Client: Which surface does my minibinder cover on this class II aldolase/adducin family protein from Methylococcaceae?

Target: MPDKKPPSPSPLAEGVTQFELDFNEAPPLEETLFSALNGWRRILYQRGLNGCDPARYGGLAYGNVSQRIGSGFTISGTQTGGIADLSARHYSMVSAFDIESNRVIAHGPLPPSSEAMTHGAAYQAHPDIQVVLHAHAPVIWQNADALDLQITGAEIGYGTPAMARAIGRFLSQDPFSVLVMGGHEDGVIATGKTPADAAHRLLDTLARALALAPKNP

Starting binder: GYTPEELREMIEETEELIEALKEAQRAVREALNIANEFRKKNHGKMKSEEIREAHKMTPYALQFAYDSLTLAIMYAKRLLRELKEALS

Structure prediction before any mutation:
């Protein structure tokens, strides 16, 4: 007797993983509003924390950064992780998001990073969070327990509402920290009161991780 | 310059392109959801390193494709807007 497979989860699955995006192309924000964030993003790129690595992730680019502006936030645009020097034309403005309906409303010269919901969850978790940095840092990720960092569950995938909720829960308890994304290899999130604060926290954590790790062969 | 008839044809073709891109993106989103469901069910159960690597890289590649389609849709909509402006 043939088993009936449940129908493909097409309609439900389309809303579960990636947010629905309401995007309107618009002129960039004035660069001076986030020039400090962008300066630190350039340093993350130079350190390989944003960027691309031919030996990792199939050479696909990674990393995104954001800063709270008014009731929303500006965030690096989709597929900008591998660009060495970003400008205002590479940032998107998220004016609204809703984790429950998995929807993001944005405008600007590029659509927002596909991880925008995770950044939004951070800002929603605590009003004092002004900057969110997402990076790939293998040495932090691999040493998360020894560094006493909060780690999301390994089953929680990249770019999902579940990831956004897990990040938000941690940050509601400890708003300025470095979090490890257990289900997103090498993925970390750093938060701060300013771009410098978030970047210093990330780089300090990196230095502590390097001090713990064996030398690479 | 393009004639009004050429512009109207280009507008129609661009509208068809946008719909095809949206359909492709819906298909990629479905594939992402399937890949993530598989991950949730099978996390920690894969024995072969080759299987684990292929399973890990599939959602990364699918996410890149999804994001590329988001950009393609934006540029196609920009083209449509420019063509309509040129016709007016």
């Amino acid at each position: 007797m043939p088993d009936k497979k449940p129908p493909s989860p097409s309609p439900l699955a389309e809303g579960v993983t990636q947010f629905e995006l309401d995007f309107n192309e618009a002129p960039p924000l004035e660069e001076t509003l986030f020039s400090a964030l962008n300066g630190w993003r350039r340093i993350l790129y130079q350190r390989g924390l944003n960027g691309c690595d031919p030996a990792r992730y199939g050479g696909l680019a990674y990393g995104n950064v954001s800063q709270r502006i008014g009731s929303g936030f500006t965030i690096s645009g989709t597929q900008t992780g591998g660009i060495a020097d970003l400008s205002a034309r590479h940032y998107s403005m998220v004016s609204a998001f809703d984790i429950e309906s998995n929807r993001v409303i944005a405008h600007g010269p590029l659509p927002p990073s596909s991880e925008a919901m995770t950044h939004g969850a951070a800002y929603q978790a605590h009003p004092d969070i002004q900057v969110v940095l997402h990076a790939h840092a293998p040495v932090i990720w691999q040493n998360a327990d020894a560094l006493d960092l909060q780690i999301t569950g390994a089953e929680i995938g990249y770019g999902t509402p579940a990831m956004a909720r897990a990040i938000g829960r941690f940050l509601s308890q400890d708003p300025f920290s470095v979090l490890v994304m257990g289900g997103h290899e090498d993925g970390v999130i750093a938060t701060g009161k300013t771009p410098a604060d978030a970047a210093h926290r990330l780089l300090d954590t990196l230095a502590r991780a390097l001090a713990l790790a064996p030398k690479n062969p | 310059g393009y004639t009004p008839e050429e512009l109207r044809e280009m507008i129609e073709e661009t509208e068809e392109l946008i719909e095809a891109l949206k359909e492709a993106q819906r298909a990629v989103r479905e594939a992402l959801n399937i890949a993530n469901e598989f991950r949730k069910k099978n996390h920690g159960k894969m024995k072969s390193e080759e299987i684990r690597e292929a399973h890990k890289m599939t959602p990364y590649a699918l996410q890149f494709a999804y994001d590329s389609l988001t950009l393609a849709i934006m540029y196609a909509k920009r083209l449509l807007r420019e063509l309509k402006e040129a016709l007016s």

Consultant: Mostly loops. The binder's first helix lies against target T17 and E20, while its second runs from target E185 and Y57, past Q79 and P111, to the strand bearing F23 and E25. All structures and outcomes here are computed, not measured.

Client: Do Q63N and Y75V make it a weaker binder?

Consultant: Yes, far weaker in the prediction. Binder Q63 hydrogen-bonds to target Q18 and rests against Y158. The shorter asparagine keeps only the Y158 contact, so reach may matter. Binder position 75 has no steady contact either way, but could share the blame.

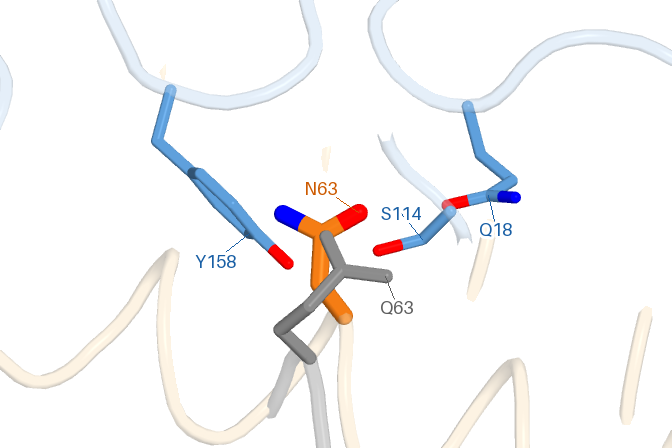
Q63N near target Q18, S114 and Y158, with the old side chain gray, the new orange and target residues blue. Only one of the repeated predictions is pictured each time, with dashes for its possible hydrogen bonds; the text counts only contacts that most of the models share.

Client: Tell me plainly whether A61N with S68D helps or harms.

Consultant: It harms predicted binding greatly, leaving no reliable pose. Binder A61 only grazes target L60, while binder S68 hydrogen-bonds to target Q79. Larger side chains, one charged, may fit poorly there.

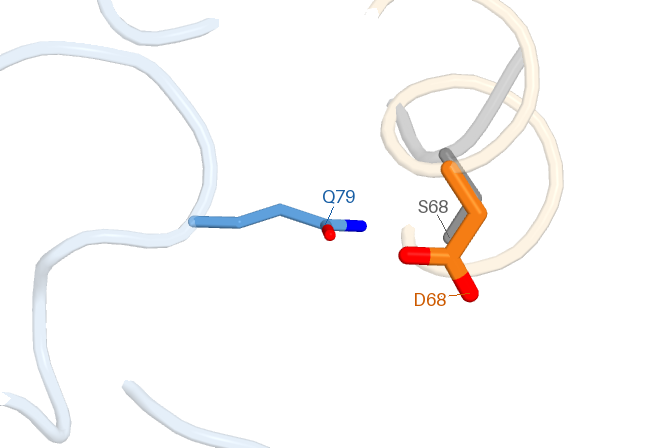
S68D, overlaid on the earlier pose beside target Q79.

Client: Does the S68P, R81E variant bind more tightly than the parent sequence, our best so far?

Consultant: No, it is predicted to bind far less tightly, and its placement is uncertain. Proline removes the hydroxyl that bonds to target Q79 and may distort the second helix. Glutamate could repel target E25, formerly binder R81's salt-bridge partner.

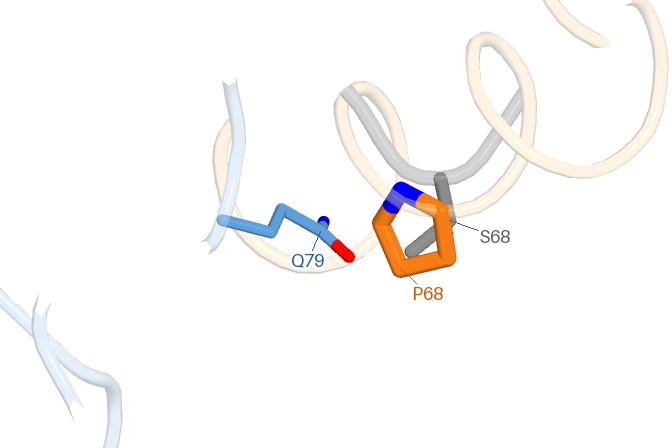
S68P, overlaid on the earlier pose beside target Q79.

Client: What is your verdict on Y66F with M74F: help, hindrance or neither?

Consultant: A help to predicted binding, so this becomes the parent sequence. Binder F66 still leans on target Q18 without the hydroxyl. Binder F74 keeps methionine's contacts with target F23, E25 and P111, and exchanges L110 for P109. A rigid ring plausibly suits this largely nonpolar patch, though neither mutation is tested alone.

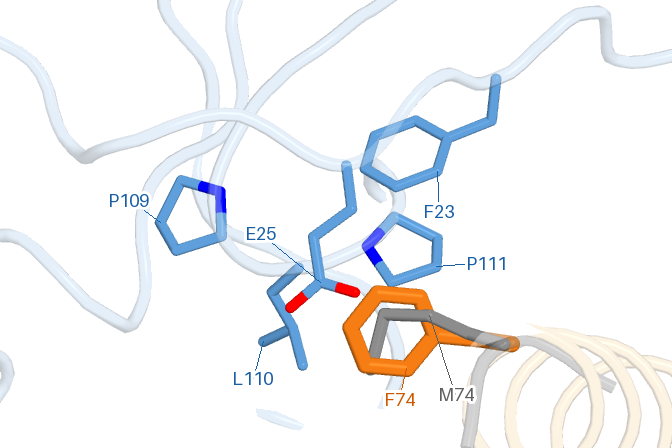
M74F among target F23, E25, P109, L110 and P111.

Client: Would F64A with F74Y bind less well than that parent?

Consultant: Yes, far less well, by prediction. Binder A64 still touches target L60 and keeps its backbone bond to Q79, but loses the ring's packing against Q79. Binder Y74 adds hydrogen bonds to target E25 and the P109 backbone. These may not repay the lost packing or the cost of burying a hydroxyl.

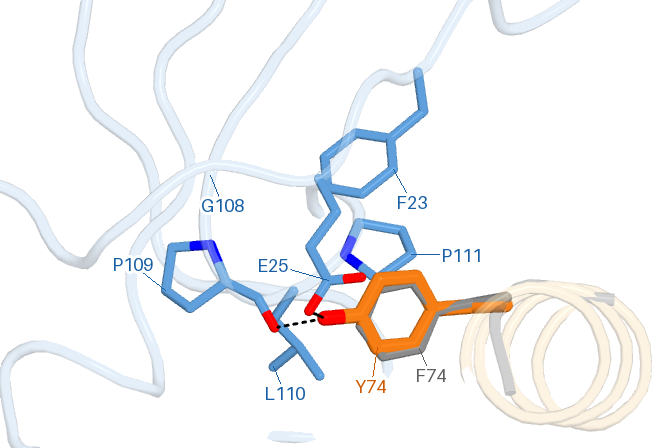
F74Y with target F23, E25, P109 and P111.

Client: How do R29N and K40E alter recognition of the target?

Consultant: Predicted recognition improves, and both join the parent sequence. On the first helix, binder N29 gives up arginine's salt bridge to target E20 and bond to the F19 backbone, but keeps the Q18 backbone bond and nestles against that residue. Nearby, binder L32, N33 and N36 gain contacts with target T17 or G15, suggesting a closer fit. Binder position 40 only brushes target E155, before and after.

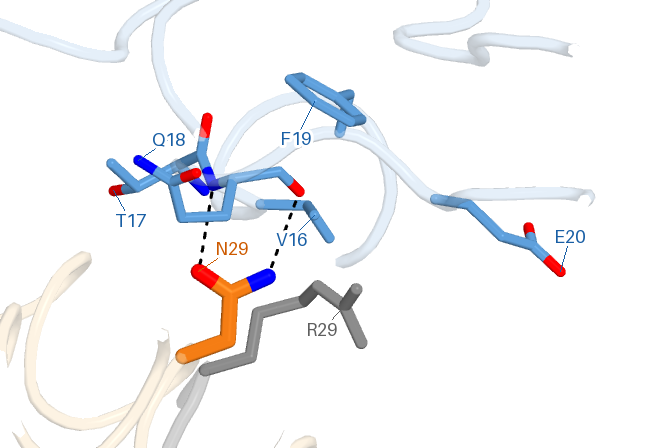
R29N along target V16 to E20.

Client: Might F66L with R78K weaken the binder?

Consultant: Yes, the predicted weakening is large. Binder L66 still meets target Q18, and binder K78 keeps the salt bridge to target E25, so the local contacts explain little. Elsewhere, binder Y60 loses a hydrogen bond to target E185, and binder Q63 its contact with target L60.

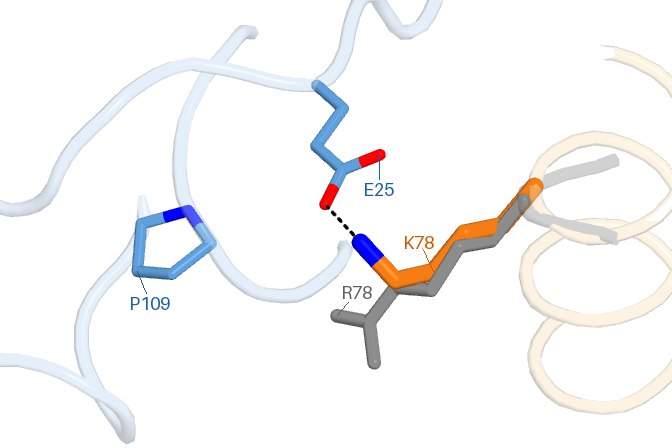
R78K beside target E25 and P109.

Client: Does R78S with R81W help or harm?

Consultant: It harms modelled binding severely, and no dependable pose emerges. These arginines, late in the second helix, pair with target E25. Neither replacement supplies a positive charge, which probably matters.

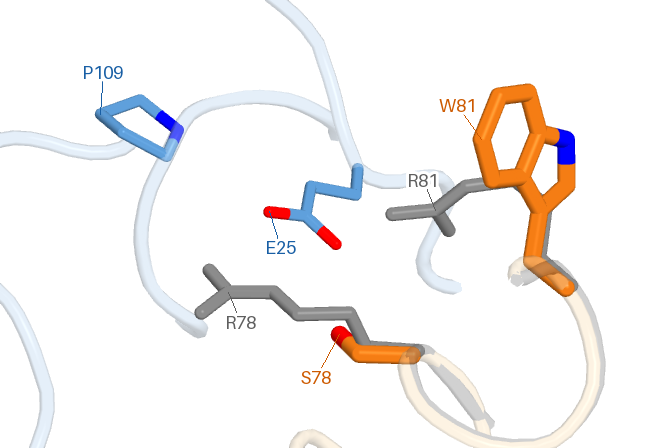
R78S and R81W, overlaid on the earlier pose near target E25 and P109.

Client: Does R39Q with F64L bind more tightly than the parent sequence?

Consultant: No, about as tightly in the prediction, so the parent stays. Binder Q39 keeps arginine's hydrogen bonds to the target backbone at A154 and G183, suggesting the charge is dispensable. Binder L64 preserves phenylalanine's nonpolar contact with target L60.

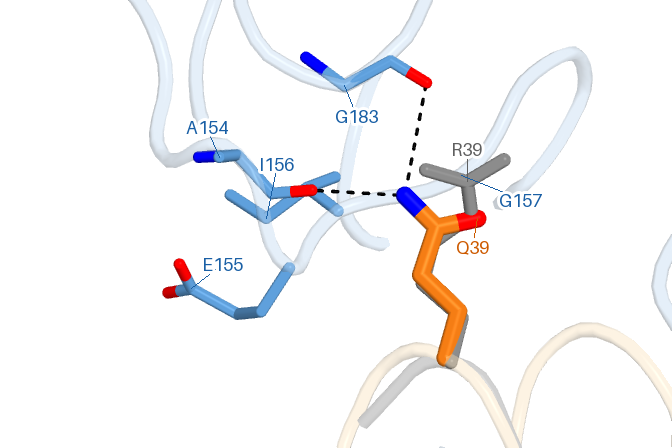
R39Q near target A154, E155 and G183.

Client: Is K56Y with F66N a help, a hindrance or neither?

Consultant: A large predicted hindrance. Binder Y56 trades the salt bridge to target E185 for packing and hydrogen bonds at H184 and E185. Binder N66 still touches target Q18, but offers less nonpolar surface. Losing either the charge or the ring could be responsible.

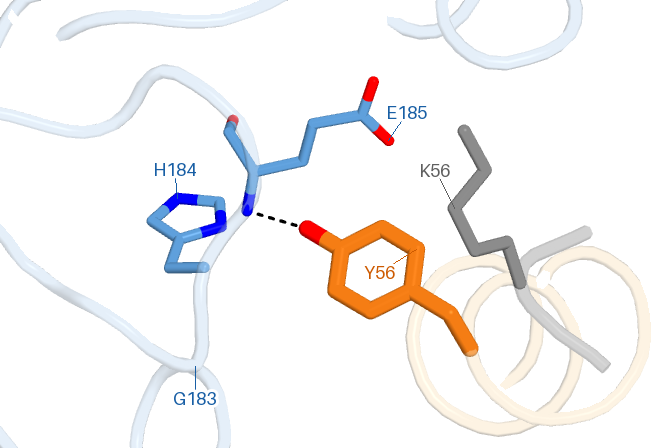
K56Y beside target G183, H184 and E185.

Client: Would N29L with Q63E bind less well?

Consultant: Yes, it is expected to bind much less well, with no trustworthy placement. Leucine's side chain cannot reproduce binder N29's bond to the target Q18 backbone. Binder Q63 bonds to target Q18 and S114 in the parent, and glutamate would remove its hydrogen-bond donor while perhaps burying a charge.

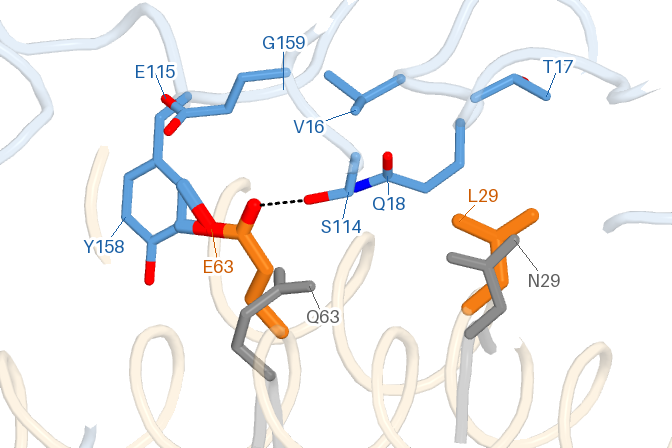
Q63E and N29L with target T17, Q18, S114 and Y158.

Client: What do N29K and R39K do to recognition?

Consultant: Predicted recognition worsens sharply. Binder K29 keeps the bond to the target Q18 backbone and regains the E20 salt bridge. Binder K39 holds the target backbone at G183 but lets go of A154. Lysine may span those sites less well than arginine or glutamine, though its effect is not isolated.

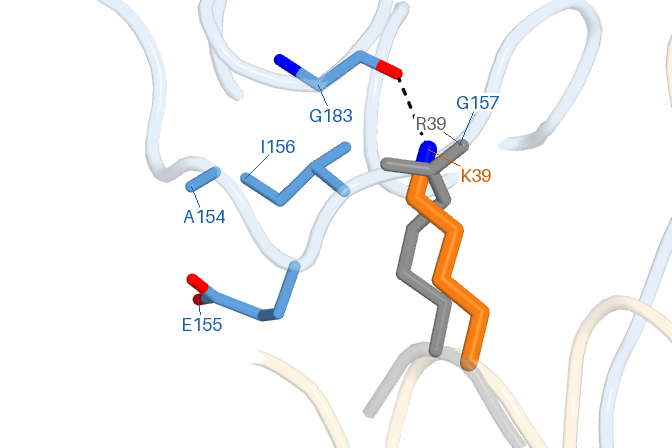
R39K near target A154, E155 and G183.

Client: Is the binder weaker with N36H and D67E?

Consultant: Not weaker, just about equivalent by prediction, and the parent stays. Binder H36 swaps a hydrogen bond to target T17 for packing against T17, G157 and T160 and a bond to the Y158 backbone. Binder E67 retains target Q79 and S114 and also bonds to Y158. Extra contacts need not bring a gain.

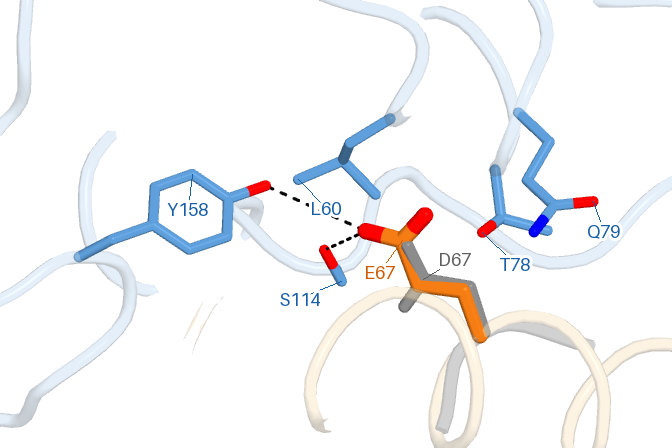
D67E among target Q79, S114 and Y158.

Client: Plainly, does Q63N with R81Y help or harm?

Consultant: It harms predicted binding greatly. Binder N63 keeps target Q18 and Y158 but no longer reaches S114 or L60. Binder Y81 loses the salt bridge to target E25 and finds no steady partner. Either loss could contribute.

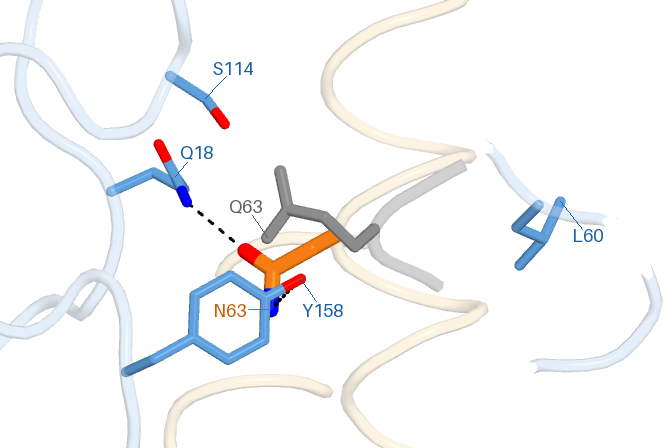
Q63N with target Q18, L60, S114 and Y158.

Client: Does N29R with P59D bind more tightly than the parent sequence?

Consultant: No, about as tightly in the model, so neither is kept. Binder R29 recovers the target E20 salt bridge and F19 backbone bond, while binder N33 and N36 lose bonds to target G15 and T17, respectively. Binder position 59 has no steady contact either way. This cautions against crediting the earlier gain to N29 alone.

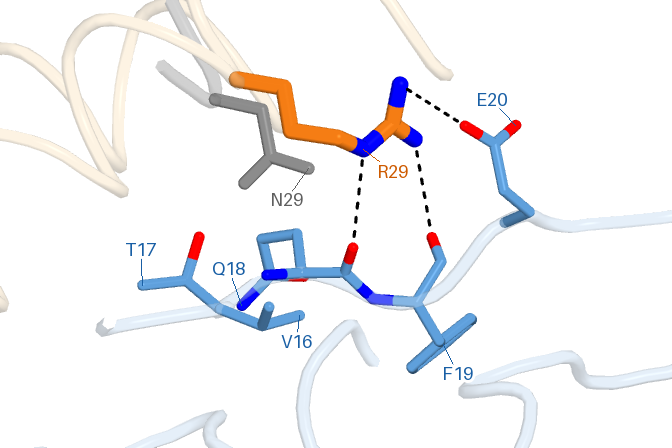
N29R along target V16 to E20.

Client: Which design comes out best?

Consultant: The one carrying R29N, K40E, Y66F and M74F, which has a confidently modelled interface and is predicted to bind better than the start.

Final binder: GYTPEELREMIEETEELIEALKEAQRAVNEALNIANEFREKNHGKMKSEEIREAHKMTPYALQFAFDSLTLAIFYAKRLLRELKEALS

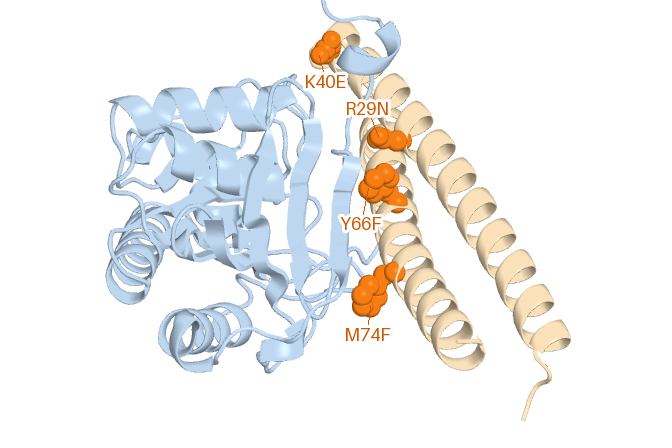
The final complex, with the target pale blue, the binder pale orange and the mutated side chains as orange spheres.

Client: What does this target want from a binder?

Consultant: The predictions favor phenylalanine at binder 66 and 74, against target Q18 and the F23 and P111 patch. They favor glutamine at binder 63, serine at 68 facing target Q79, and arginines at binder 78 and 81 facing target E25. Binder 29 and 39 seem to want donors for the target backbone: asparagine or arginine at 29, arginine or glutamine at 39. Binder 64 accepts phenylalanine or leucine, and 67 either acidic residue.

Since the mutations come in pairs, individual preferences remain inferences. Still, the predictions argue against shortening or charging binder 63, alanine at 64, aspartate or proline at 68, tyrosine at 74, lysines at 29 and 39, losing the ring at 66, and removing the positive charges facing target E25 and E185.